The binder covered a patch made of an acidic loop, with a tryptophan at its middle, and neighbouring strands that carried arginines among smaller polar and nonpolar side chains. This surface belonged to an ASCH domain-containing protein from Verrucomicrobiota, and the binder was an antibody Fv. Nothing was measured in the laboratory: all structures and binding effects were computational predictions.

Target sequence: MKESNRMSFTSDRLVAQIIEGRKRASAEWIQKQGKVDEWDSALEVGSIYTVCDSHRIPRCTIRMTSIRLCQWDNIPEWLWRGETNNSAEEFRADHVQYFNDPGDGFEFIGYEFQLVNIINTDAETAGPANIASLGG

Starting design: VH: QVQLQESGPGLVKPSQTLSLTCSFSGFSLDDESNGVGWIRQPSGKGLEWLAHIRYNDRKKYNPSLKSRLTISKDTSKNQVSLKITSVTAADTAVYFCARIDMDTRALDSWGQGTLVTVSS VL: DIQMTQSTSSLSASVGDRVTITCRASQSISDNLNWYQQKPGKAVKLLIYWADSLQSGVPSRFSGSGSGTDYTLTISSLQQEDFATYFCQQGYKGTFTFGQGTKLEIK

The predicted pose of the binder on its target:
Amino acid sequence: MKESNRMSFTSDRLVAQIIEGRKRASAEWIQKQGKVDEWDSALEVGSIYTVCDSHRIPRCTIRMTSIRLCQWDNIPEWLWRGETNNSAEEFRADHVQYFNDPGDGFEFIGYEFQLVNIINTDAETAGPANIASLGG
Amino acid sequence: QVQLQESGPGLVKPSQTLSLTCSFSGFSLDDESNGVGWIRQPSGKGLEWLAHIRYNDRKKYNPSLKSRLTISKDTSKNQVSLKITSVTAADTAVYFCARIDMDTRALDSWGQGTLVTVSS
Amino acid sequence: DIQMTQSTSSLSASVGDRVTITCRASQSISDNLNWYQQKPGKAVKLLIYWADSLQSGVPSRFSGSGSGTDYTLTISSLQQEDFATYFCQQGYKGTFTFGQGTKLEIK
């Protein structure tokens, strides 16, 4: 049994999208000198990750099913669909600031994952503490 | 149906360059889901990975052999080539090529292999 | 360089036995571990990828487990066609290394 790796997303809405099965992909900027390679990501294909909310509480586990090199001028359908976008143009509009206004030929890592388990951490802390996931 | 077939010289003299070609069908290196790797097996011994090349022309080499290896592809011909310079008897082996599934990153279809003997 | 060790070079078993083959990496490989079957005169066959995922078309009696540095291939009920040599292979960071192989002989 593998010891869990932890990861977080910037908002609890993104975590909720993963749990709902809507978000199945994401993107990563590898800031290095030279050409980016698929194996430059710290994520490992086939590994299981624990997704935590903004309060670092585990909410689900996911398995990385694909980690690929992507180009700004050719956003693959699996990536923009998995980011809940409706087109490559929408993906670029959503990410242009994150990638600091990239030009043609800019390369980054796109990754796909599937939900493995939803972690039920409910009960004692849910009622009175009123610490809730923000988002949809 | 994915198929790969190796071809090579059979016999190579020491100090020469060994050239191998992998011809494949059932997939293309235009498709981002694919790569091709080379693996060898000396008689009665284990498997040794040599190099791989992917749809995007990215390459990786076995670090212990990198100075002697060159991998290249011809996508339109569905071929991948490997050259090994300055061969010795230690390079005598069966040479395999195999498809890399870029999602799983595993060698999921292999050729039957071709014997290359390095001898005077 | 990541070394892969299969400590057993050969083992014998009978049809119907549960067989376990082990593989150890010299450092953590984060489940970048595949298992292959090699029979004389036949192409090498992928059995397991990501340490525990069964390749399409491979019988369900084959399974993989493990994490970190220690990995196991299990054949739950050995069949006559399962005598072969089995190799583990790591693919961490894109440079591949194979174990030495374990030859499975059927009594």

Residues were numbered sequentially along each chain, not by an antibody scheme. Binder residues are marked VH or VL, and unmarked residues belong to the target. Each variant was built on the template, the best design up to that point, beginning with the starting design.

The first variant combined VH Y55F and VL D52E, and its predicted binding was about unchanged. In CDR-H2, removing the tyrosine hydroxyl traded a hydrogen bond to the backbone of L69 for packing against L69 and Q71. In CDR-L2, the longer acid gave up a salt bridge with R63 and only grazed it. Other contacts shifted too, with VH K60 gaining a salt bridge to D37, so gains and losses may have cancelled. Neither mutation was kept.

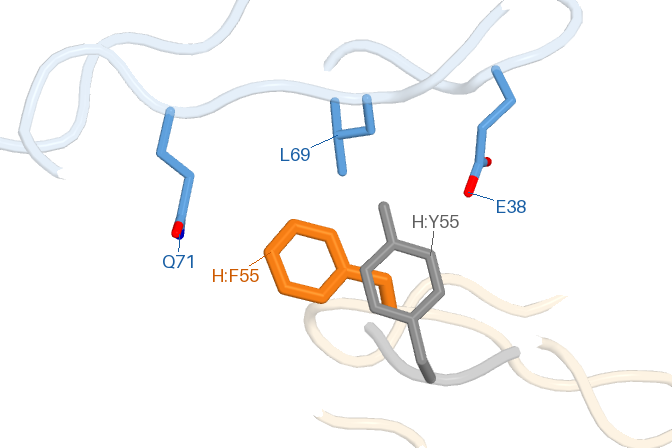
VH Y55F beside target E38, L69 and Q71, with the old side chain in gray, the new one in orange and target residues in blue. Only one of the repeated predictions is pictured each time, with dashes for its possible hydrogen bonds; the text counts only contacts that most of the models share.

VH R58S with VL S30F gave a large predicted loss. The CDR-H2 arginine had formed a salt bridge with E107, hydrogen-bonded to the V36 backbone and lain against K35 despite their like charges. The CDR-L1 serine had rested on E44 and bonded to S47 through its own backbone. The variant could not be placed reliably on the target, so a lack of reach in VH and excess bulk in VL were only possible explanations.

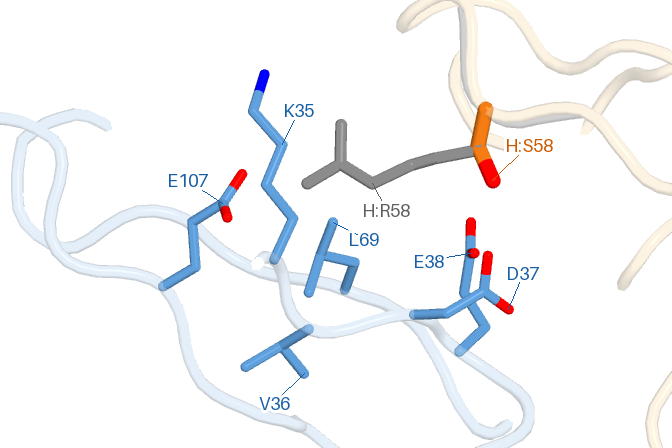
VH R58S, overlaid on the template's pose, near target K35, V36 and E107.

A variant carrying VH R54Y and VL Y92N was predicted to bind much more weakly. VH R54 had paired with the loop acids D37 and E38 while leaning on W39, and VL Y92 in CDR-L3 had packed against E44. No trustworthy pose emerged. Tyrosine could not have supplied the arginine's charge, nor asparagine the ring's broad surface, and either change may have been costly.

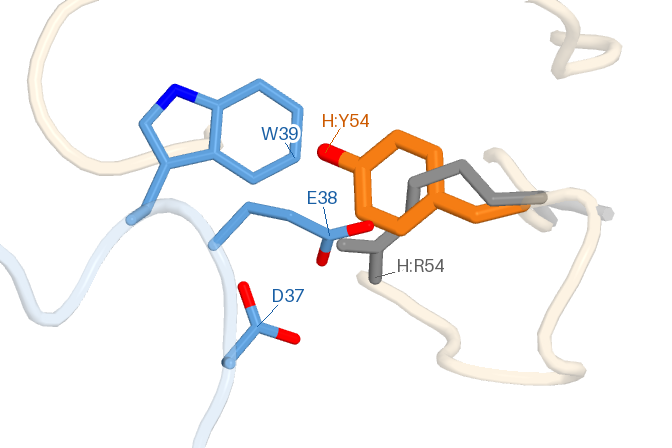
VH R54Y, overlaid on the template's pose, with target D37, E38 and W39.

VL G91S, alone in CDR-L3, produced a predicted loss. The glycine had only brushed W39, whereas the serine's backbone hydrogen-bonded to it. However, VH K60 no longer packed against that tryptophan. One reading was that adding a side chain disturbed the fit around W39 by more than the new bond repaid. The starting design remained the template.

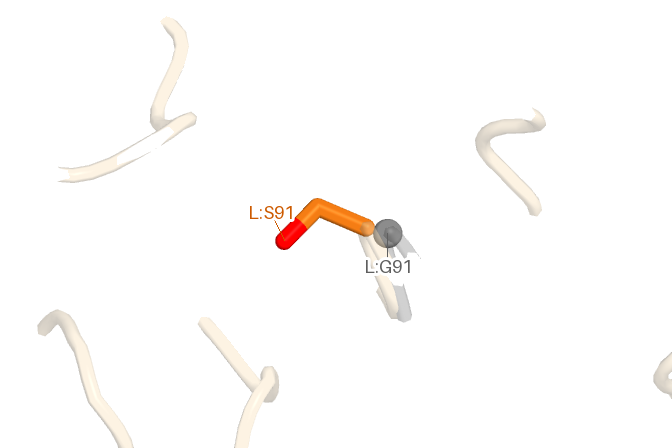
VL G91S, with no target residue near enough to be drawn.

VH E32D together with VL S30T brought a predicted gain. The shorter acid in CDR-H1 kept the salt bridge with R68 and added a hydrogen bond to it from the binder's backbone, while giving up packing on R68 and a bond to W78. The threonine retained the backbone bond to S47 and added one from its side chain, though the packing on E44 went. VH Y55 also picked up a hydrogen bond to E38. Better polar pairing plausibly helped, but neither mutation could be credited separately. Both entered the template.

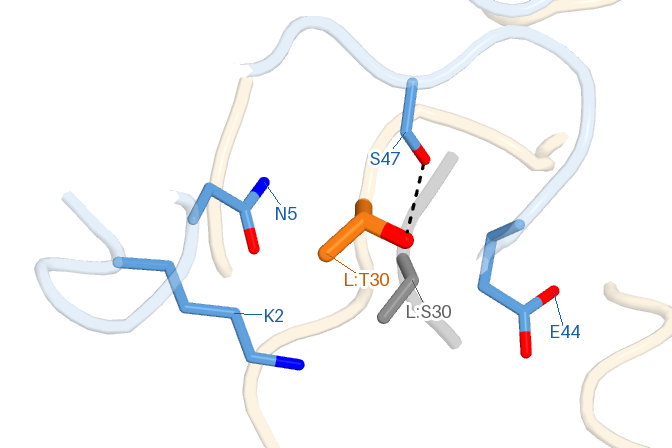
VL S30T among target K2, N5, E44 and S47.

With VH R58N and VL N32I, predicted binding became far weaker. Asparagine lacked the length and charge with which the arginine had engaged E107. Isoleucine had no polar group to offer E44, to which VL N32 had hydrogen-bonded in the starting design. Without a dependable model of the complex, these remained inferences from the earlier contacts.

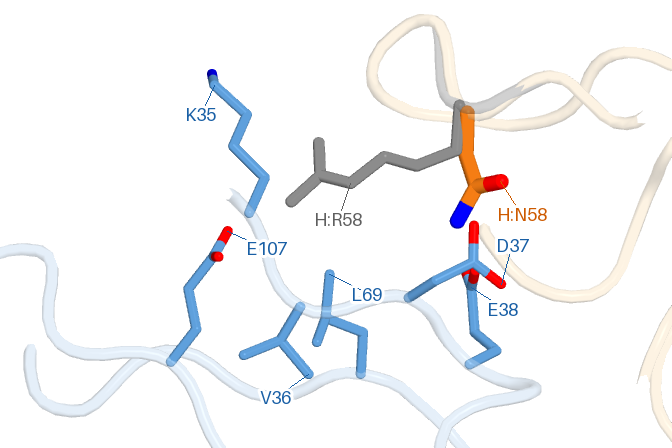
VH R58N, superimposed on the template's pose, near target K35, V36 and E107.

The single mutation VL D31Y gave a variant predicted to bind more tightly. The CDR-L1 aspartate had made only glancing contact with G46, S47, I48 and R63, whereas the tyrosine settled against G46, S47 and I48. Glycine leaves the backbone of a strand uncovered and isoleucine offers nonpolar surface, so this stretch probably suited a flat ring better than a small, strongly hydrated acid. The mutation was carried forward.

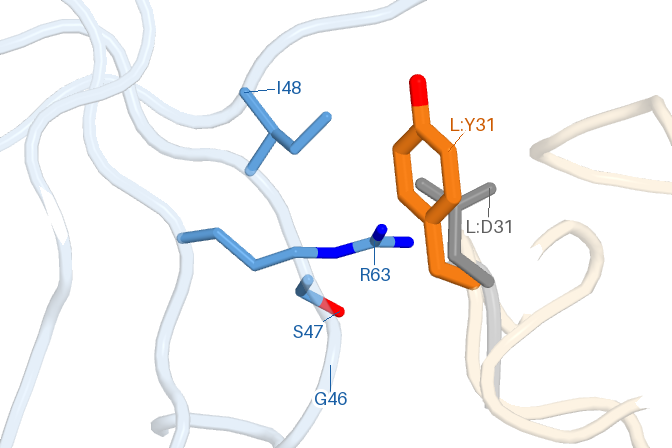
VL D31Y next to target G46, S47, I48 and R63.

Pairing VH R54Y with VL F96W led to a large predicted loss. Both original side chains had packed against W39, and the arginine had also bridged to D37 and E38. The variant's placement was too uncertain to read contacts from. A larger ring in CDR-L3 might have crowded W39, but the missing positive charge was a suspect shared with the earlier VH R54Y variant.

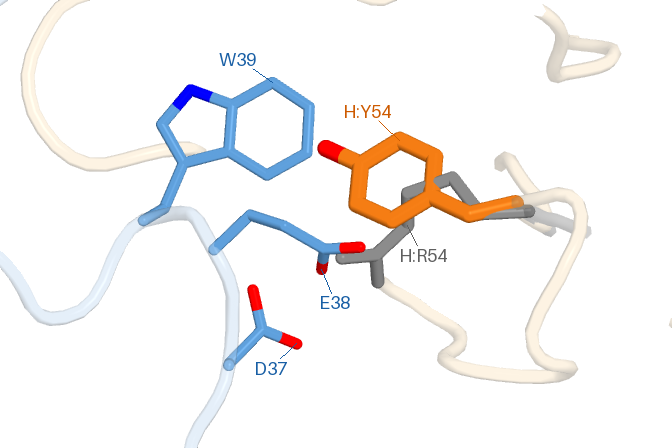
VH R54Y, superimposed on the template's pose, beside target D37, E38 and W39.

VH R54L on its own was predicted to weaken binding. Leucine preserved the packing on W39, and VH Y55 gained packing on E38, but the salt bridges to D37 and E38 disappeared. Because nothing else was mutated, this gave more direct evidence that nonpolar contact could not stand in for a positive charge facing the acidic loop. The template kept its arginine.

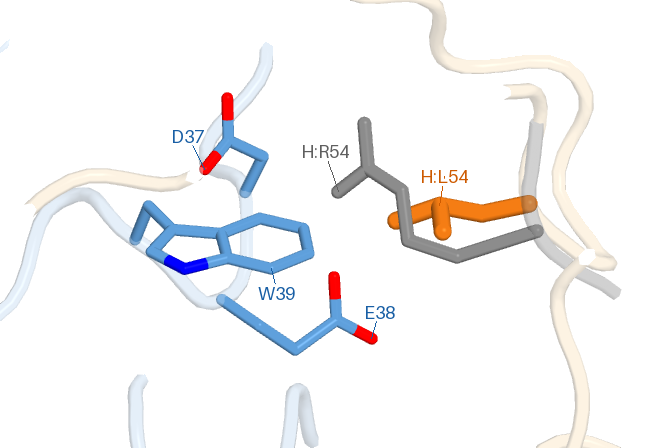
VH R54L with target D37, E38 and W39.

For VL T30V, the result was a large predicted loss. In the template, the threonine hydrogen-bonded to E44 and S47; with valine, no convincing binding arrangement was found. Valine has nearly the same shape but carries a methyl group in place of the hydroxyl, which pointed to hydrogen bonding as the important feature here.

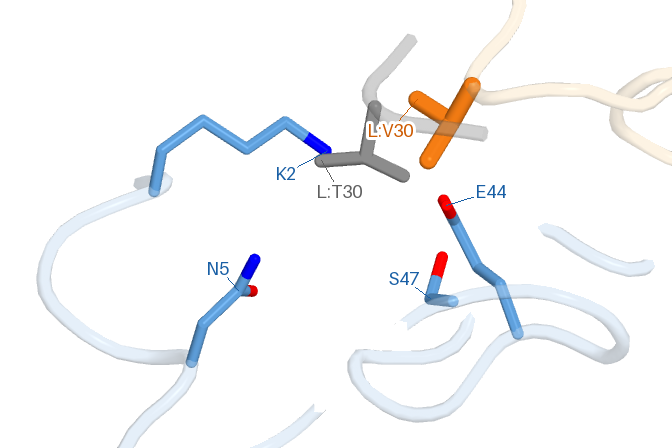
VL T30V near target K2, N5, E44 and S47.

The VL Y31E variant was predicted to bind more weakly than the template. Where the ring had lain along G46, S47 and I48, glutamate merely skimmed K2, G46 and S47. VL T30 gained a backbone hydrogen bond to S47 and VL K93 a salt bridge with E44, but these apparently did not make up for the lost packing.

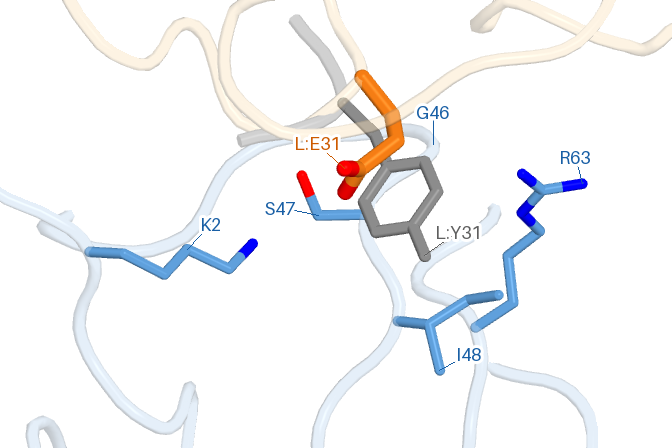
VL Y31E among target K2, G46, S47, I48 and R63.

Changing adjacent CDR-L1 residues, with VL Y31G and VL N32F, caused a large predicted loss. Glycine removed the ring that had covered G46 through I48 and may have loosened the loop. Phenylalanine added bulk where the template's asparagine had been just within reach of E44. The complex could not be modelled with confidence, but a ring one position along did not appear to substitute for the tyrosine.

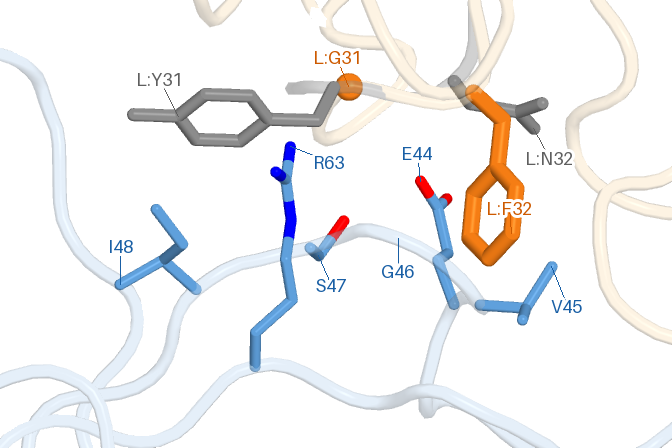
VL Y31G and VL N32F, overlaid on the template's pose, with target E44 through I48 and R63.

VL Y31D combined with VL D52S was predicted to bind far more weakly. The restored aspartate formed a salt bridge with K2 in place of the tyrosine's packing, while the serine lost the bridge to R63 and found no stable partner. Hydrogen bonds from VL T30 to S47 and from the VL W50 backbone to R63 also vanished. Losing the ring probably explained part of the drop. The share due to the R63 bridge was unclear, since the variant with VL D52E had lost it at no net predicted cost.

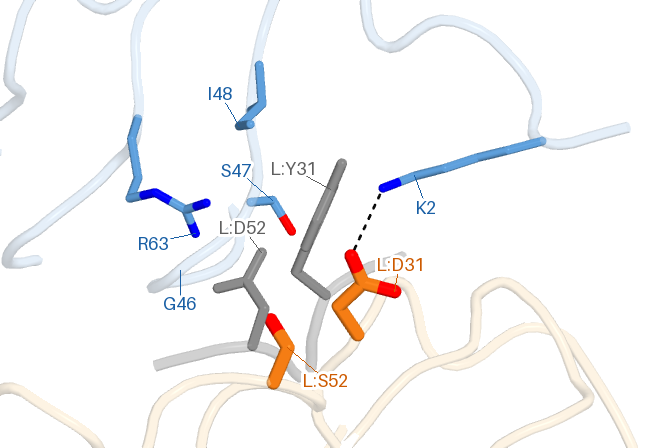
VL Y31D and VL D52S beside target K2, G46, S47, I48 and R63.

VH R58K plus VH D103V yielded a large predicted loss. In CDR-H3, the aspartate had hydrogen-bonded to S66 and formed a salt bridge with R68, neither of which a valine side chain could do. Lysine kept the arginine's charge but not its branched, planar tip, which may have mattered for engaging V36 and E107 together. There was no reliable pose, and the two effects could not be separated.

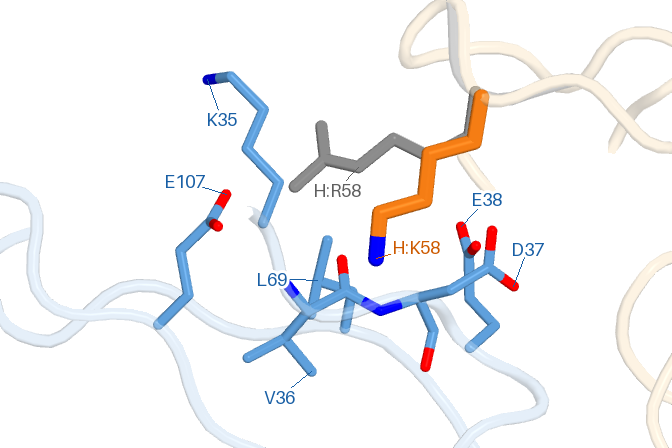
VH R58K, overlaid on the template's pose, near target K35, V36 and E107.

The best design overall carried VH E32D, VL S30T and VL D31Y. It was predicted to bind much more tightly than the starting design, and its interface was modelled with confidence.

Final design: VH: QVQLQESGPGLVKPSQTLSLTCSFSGFSLDDDSNGVGWIRQPSGKGLEWLAHIRYNDRKKYNPSLKSRLTISKDTSKNQVSLKITSVTAADTAVYFCARIDMDTRALDSWGQGTLVTVSS VL: DIQMTQSTSSLSASVGDRVTITCRASQSITYNLNWYQQKPGKAVKLLIYWADSLQSGVPSRFSGSGSGTDYTLTISSLQQEDFATYFCQQGYKGTFTFGQGTKLEIK

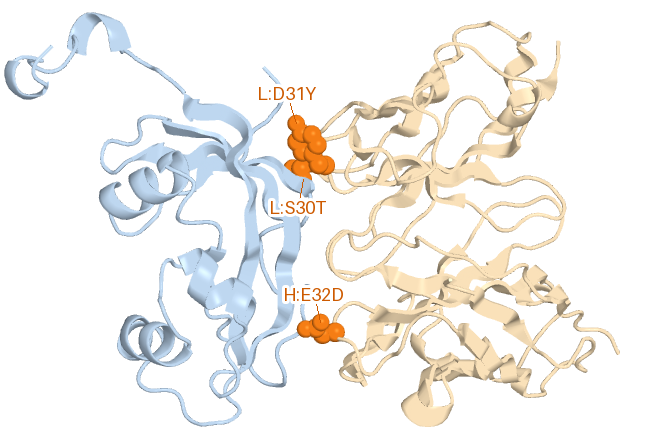
The whole final complex, with the target in pale blue, the binder in pale orange and the side chains that differ from the start as orange spheres.

Taken together, the predictions favored a binder that matched the target's charges locally. VH R54 faced D37 and E38, VH R58 reached E107, and short acids met the target's arginines: VH D32 and VH D103 at R68, and VL D52 at R63. Among these, only VH R54 was tested alone. W39 was surrounded by VH H52, VH R54, VH K60, VH M102, VH R105 and VL F96, and glycine was preferred to serine nearby at VL 91.

Along E44 through I48, the predictions favored a small hydroxyl-bearing side chain at VL 30 and an aromatic ring at VL 31. They argued against neutralizing VH R54, making VL 30 nonpolar or placing an acid at VL 31, and against assuming that a new hydrogen bond or salt bridge would repay lost packing.